Designing a minibinder for 2-oxoacid:ferredoxin oxidoreductase subunit gamma

Our target is the gamma subunit of a bacterial 2-oxoacid:ferredoxin oxidoreductase.

Here is its sequence: MLIKTIFAGFGGQGVLMMGYLLAVAGMQEGRNVTYLPSYGAEMRGGTANCTVAISDEEIASPIASEPEYVVVMNKPSLIRFQNQVQSGGMIFINTSLVDMRPIRGDIEVCEVPANELALELGNERATNMVMLGAFVKRTGLVSLEAVKAAVKEVFLAKNPAFLEMNERALMKGFSYLDNDRRGKDAG

And here is the starting minibinder: EEEEDFFSAEAEFDKKTKKLTLGKANATDEEVKKVIKKLKKKMDKGGDNPFKVLKLFMDILEEFQ

Backbone model:
Amino acid sequence: MLIKTIFAGFGGQGVLMMGYLLAVAGMQEGRNVTYLPSYGAEMRGGTANCTVAISDEEIASPIASEPEYVVVMNKPSLIRFQNQVQSGGMIFINTSLVDMRPIRGDIEVCEVPANELALELGNERATNMVMLGAFVKRTGLVSLEAVKAAVKEVFLAKNPAFLEMNERALMKGFSYLDNDRRGKDAG
Amino acid sequence: EEEEDFFSAEAEFDKKTKKLTLGKANATDEEVKKVIKKLKKKMDKGGDNPFKVLKLFMDILEEFQ
């Protein structure tokens, strides 16, 4: 089955890195992967987005379906992409920067206060890793181990001093959604 | 004004061949177009670890943020 995920936000929010890490994780699991990064017409101050397609099937010809998953890091991205989510799909919203909900009754909304959680670890720049961790937990699209390996590959090669912080941020988001049941009333 | 995306590109990993290739890629800037051509050549060689090639692809993209 082909699963498409869109990550979207401002250029400085690490959106392309989120997609890259997901793509690497899919490759590490031996799956077919497509990674499509894009910048809008305005290079700075505009939107950045990427589409990651992961498939266990050998045929990765034209992708006809809308994305099952959309991750939005800011309000303009929610507005732009909320209607592209497949019915029965899921949208992840960075509630630290997004104060509205999609006008959709046919999709699941997963709220993550990603900036606040990253700030609790002392590094707001790891906000994207927090959201990626929550995404991995909720979807199970790739294994946590594959994503952790991808994070290690990237940060060990670029700046190993920050590897631990980004691993902690990934786990912070993963643990935020660690409760397998979300219908908590009292408790 | 309705302009096309400043940059878009597609990298594809085939699980059977273990090859990473650069598919469709578009840019409005001529220097970015040159970089895309160089990246495509490296990906088409197919002798490198696909994770290294995808890392190079991402590093190049980051230069245009």

Every structure and binding effect we discuss is computed, and none is measured.

Our first candidate makes two substitutions in the binder, L61->Y and F64->V, and it ranks worse than the start. Both sit in the binder's second helix, where L61 rests against target P37 and F64 grazes target Y39 and M43. The altered binder cannot be placed reliably on the target, so we have no new contacts to explain the result. We keep the starting design.

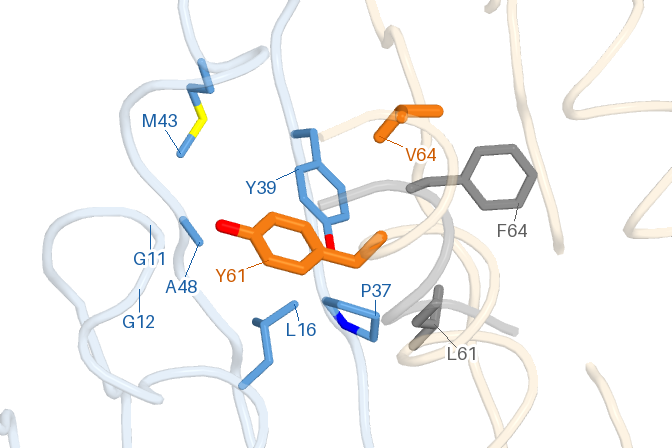
L61->Y and F64->V near target P37, Y39 and M43, with old side chains in gray, new ones in orange and target residues in blue. The close-ups each come from a single predicted structure, whose polar contacts are dashed; the description keeps to bonds found in a majority of the models.

Next come N49->D and L54->M, which together rank better. Binder position 49, in a loop, makes no lasting target contact before or after. In the second helix, L54 touches target Y20 and M27, and methionine keeps both while also reaching Y35. Target M27 meanwhile trades binder P50 for binder L20 as a neighbour. The longer, flexible methionine may fit this hydrophobic patch more closely, though we cannot separate the two substitutions. Both carry forward.

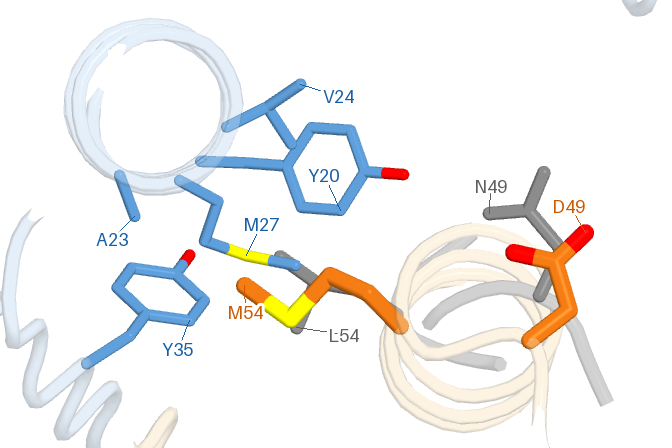
L54->M and N49->D, with target Y20, M27 and Y35.

With F13->Y, the ranking is essentially unchanged. This residue of the binder's first strand keeps its backbone hydrogen bond to target V33 and its contact with M27, but loses R31. Elsewhere, binder F6 gains target Y39. Keeping the aromatic ring probably preserves what matters here. The best design so far retains phenylalanine.

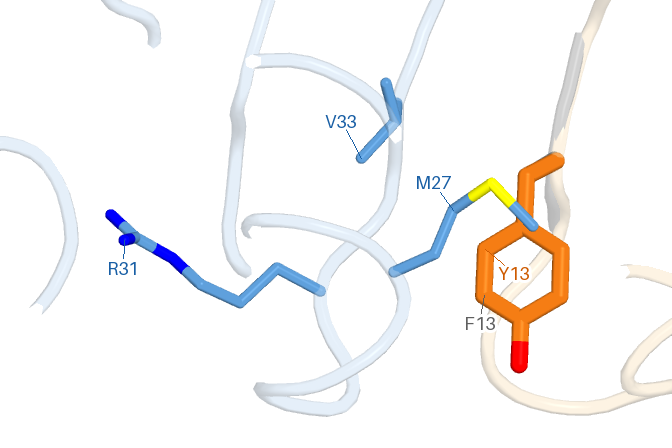
F13->Y beside target M27, R31 and V33.

Now take M54->W with F64->T. This candidate ranks far worse. Beforehand, binder M54 lies against target Y20, M27 and Y35, and binder F64 against target Y39 and M43; afterwards, there is no trustworthy model of the complex. Tryptophan may be too bulky, or threonine, small and a poor helix former, may be a weak replacement for phenylalanine. We keep neither.

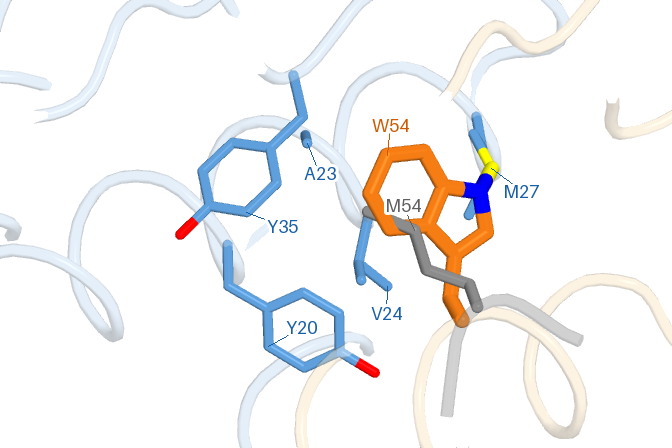
M54->W among target Y20, V24, M27 and Y35.

Back on the binder's strand, A11->I is predicted to be advantageous. Alanine offers a backbone hydrogen bond to target Y35, and isoleucine keeps that bond while laying its side chain against the same residue. Binder M54 exchanges its contact with target Y35 for one with V24. The likely benefit is more hydrophobic surface buried where the binder's strand and helix meet the target. This becomes the best design so far.

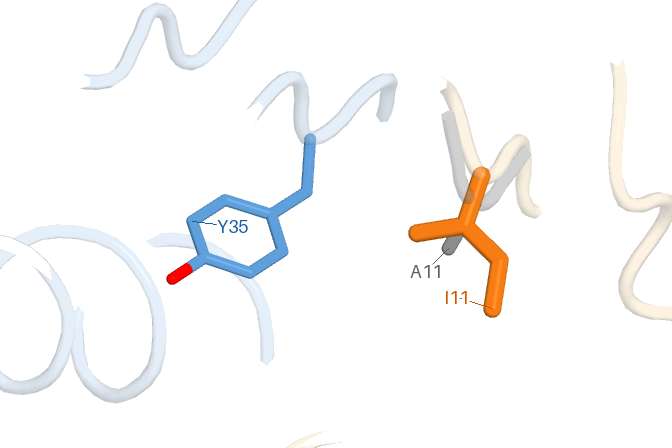
A11->I next to target Y35.

What about L61->G? It ranks worse. Binder L61 now touches target Y35 and P37, whereas glycine only brushes L16 and Y39. Binder I11 also loses target Y35, and binder F57 loses both Y35 and P37. New contacts from binder F51 and M54 apparently do not compensate. Glycine probably leaves a hole and loosens the helix, and we stay with leucine.

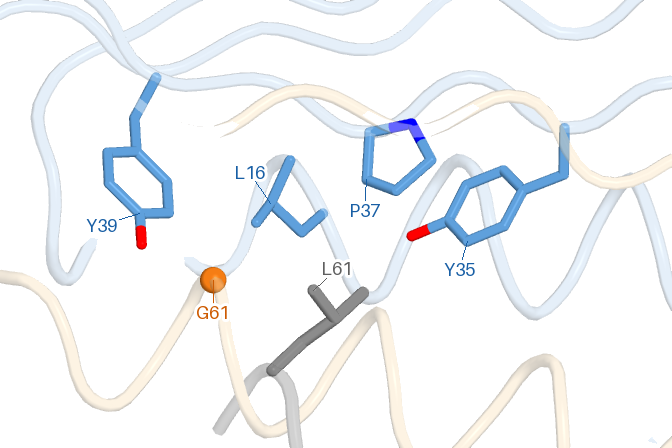
L61->G with target L16, Y35, P37 and Y39.

The pair F51->Y and E62->D, both in the second helix, is predicted to be damaging. Tyrosine keeps the phenylalanine's contacts with target V24, M27 and Q28 and adds a hydrogen bond to the Q28 backbone. But the salt bridge from binder E62 to target K158 disappears, plausibly because aspartate is one carbon shorter. Binder I11 and L61 also come away from target Y35. Either substitution could be responsible, and both are dropped.

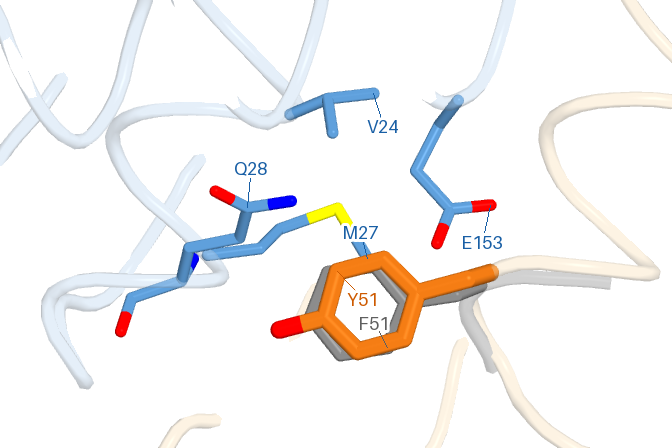
F51->Y near target V24, M27, Q28 and E153.

Our next candidate combines F6->S with F13->Y and ranks better. In the best design so far, binder F6 only skims target Y39, G40 and A41. Serine hydrogen-bonds to the backbone of Y39 and A41 and settles against G40 and A41, so a small polar group seems to suit this exposed backbone. Binder Y13 keeps the contacts with target M27 and V33. Further away, binder M54 regains target Y35, and binder Q65 meets target L16. Since F13->Y made little difference earlier, serine is the likelier contributor, although it is not tested alone. We carry both forward.

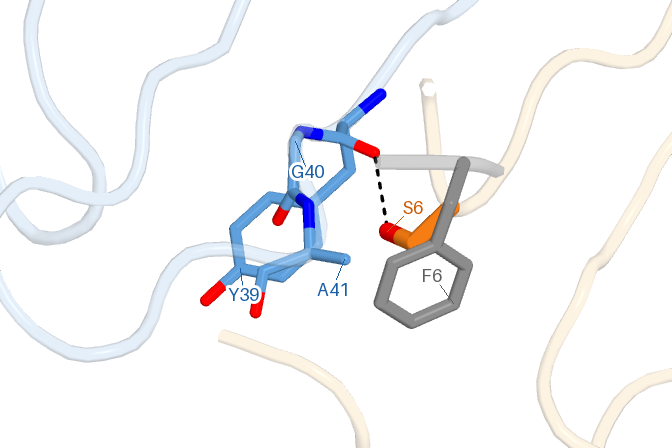
F6->S beside target Y39, G40 and A41.

Then we have I11->L with K15->R, and the result ranks worse. Binder position 11 keeps its backbone bond to target Y35. In the loop after the strand, K15 lies along target G30, R31 and N32, with hydrogen bonds to N32 and the backbone of D56. Arginine preserves these, adds a bond to the G30 backbone and presses against D56. However, binder F7 loses its backbone bond to target S38, and binder L61 loses target Y35. Those losses may outweigh the local gains. Neither substitution stays.

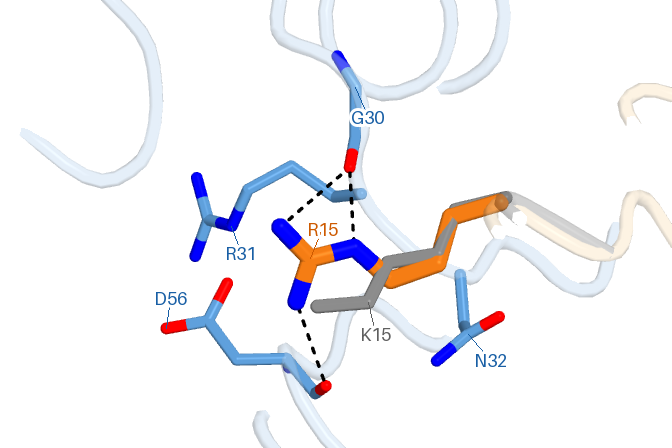
K15->R with target G30, R31, N32 and D56.

Near the binder's N terminus, E2->K is predicted to be tolerated, with no real change in rank. The glutamate sits near target E42, another negative charge, while lysine finds no stable partner. Removing that repulsion may count for little at a chain end that is probably mobile. We keep E2.

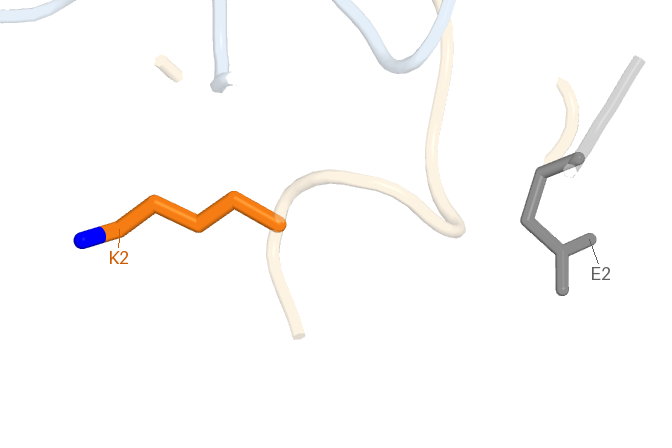
E2->K, with the old binder laid onto the new pose and no target residue close enough to draw.

Putting S8->L together with K15->Y gives a candidate that ranks far worse. Binder S8 rests on target S38, but leucine instead contacts P37 and Y39 and makes a backbone bond to P37. Its neighbour F7 loses its backbone bonds to target S38 and Y39, and moves from the side of Y39 to L36. This suggests that the strand has slipped, even though binder D5 gains a salt bridge to target R80. Tyrosine at binder position 15 keeps most of lysine's contacts but loses the bond to target D56. We cannot apportion the damage, and we discard both.

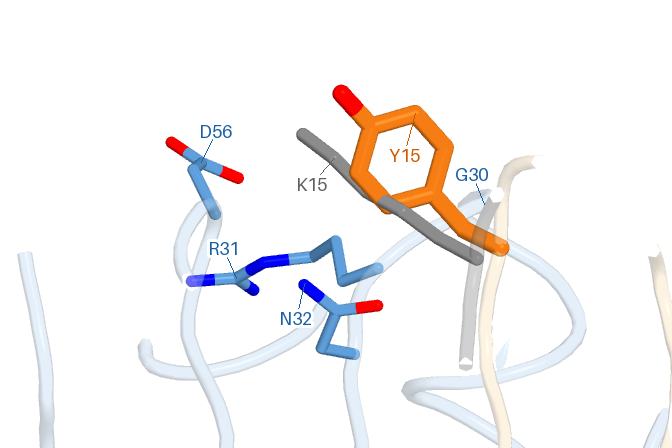
K15->Y near target G30, R31, N32 and D56.

On its own, S8->T ranks about level with the best design so far. Threonine keeps the contact with target S38 and adds a hydrogen bond to the backbone of P37. The contacts do not explain why that extra bond brings no gain. Serine stays.

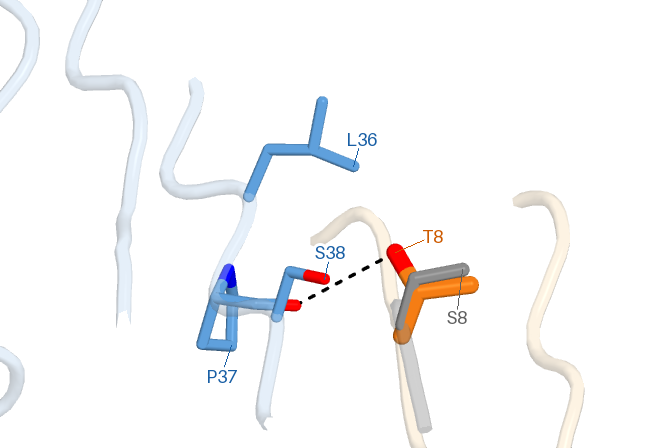
S8->T alongside target L36, P37 and S38.

Combining S6->E with S8->T also leaves the ranking about where it is. Glutamate replaces serine's hydrogen bonds with a backbone-to-backbone bond to target Y39, and lies against Y39, G40 and A41. Threonine now makes only glancing contact with target L36, P37 and S38. The pair is not adopted.

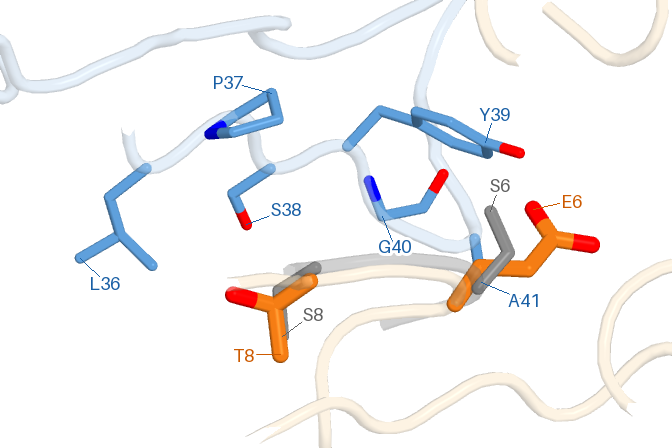
S6->E and S8->T along target L36 through A41.

S6->E by itself is predicted to be tolerated, again without a gain. We see the same backbone bond to target Y39 and the same packing on Y39, G40 and A41, which may make up for serine's lost bonds. The best design so far keeps S6.

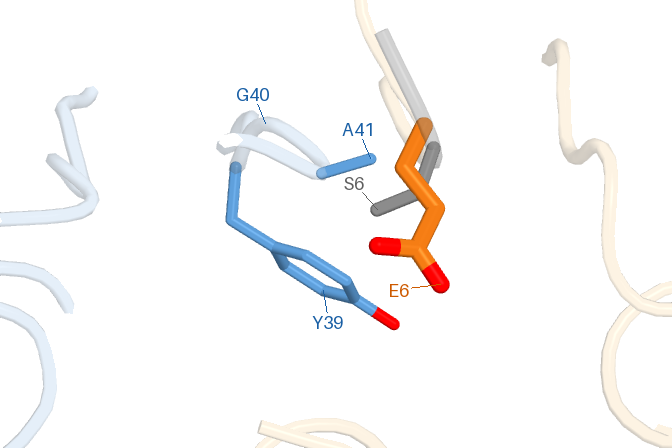
S6->E beside target Y39, G40 and A41.

Now consider I11->L alone, which ranks about the same. Leucine keeps the backbone bond to target Y35 and touches that residue with its side chain, while binder M54 and L61 lose contact with it. This suggests that the earlier setback with I11->L and K15->R comes from the arginine or from the combination. Isoleucine stays.

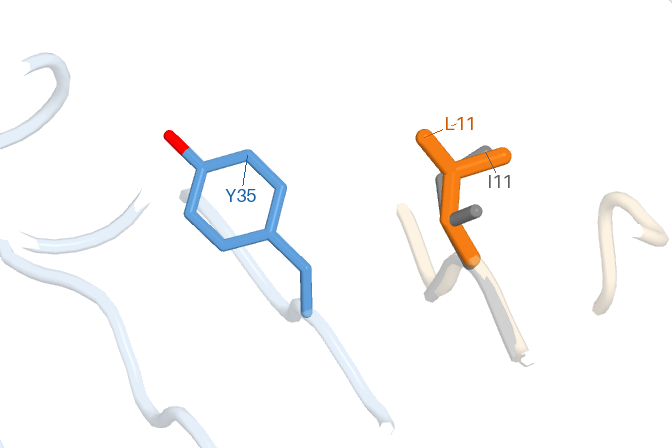
I11->L next to target Y35.

That leaves us with an overall best design carrying F6->S, A11->I, F13->Y, N49->D and L54->M. It ranks far better than the start, and its interface is predicted with confidence.

Here is its sequence: EEEEDSFSAEIEYDKKTKKLTLGKANATDEEVKKVIKKLKKKMDKGGDDPFKVMKLFMDILEEFQ

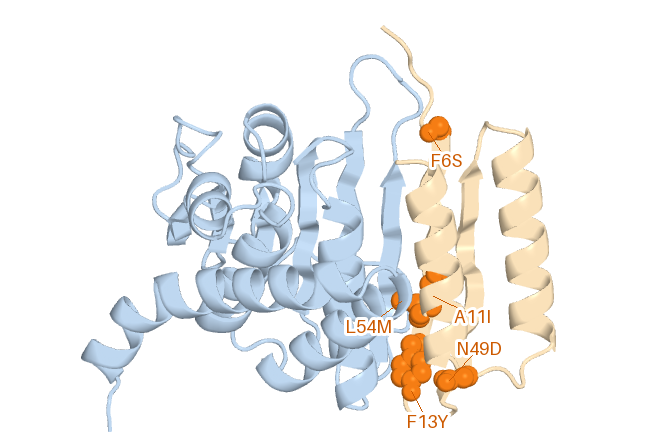
The whole final complex, with the target in pale blue, the binder in pale orange and the side chains that differ from the start as orange spheres.

So what does this target want from a binder? The predictions favor a strand whose positions 7, 9, 11 and 13 pair with the backbone of target Y39, P37, Y35 and V33. On that strand, they favor a polar serine or glutamate at 6, a small serine or threonine at 8, isoleucine or leucine at 11, and an aromatic ring at 13. Just beyond it, binder K15 reaches the backbone of target D56.

They also favor a hydrophobic helix face, with binder F51, M54, F57, M58 and L61 covering the target surface around L16, Y20, V24, M27, Y35 and P37, and with binder E62 long enough to reach target K158.

Finally, they argue against glycine at binder position 61. With less certainty, because these changes come in pairs, they disfavor large aromatics at 54 or 61, smaller residues at 64, leucine at 8, arginine or tyrosine at 15, and tyrosine at 51 with aspartate at 62. In these models, a new contact is a poor trade when it comes with disturbed strand pairing or a lost salt bridge.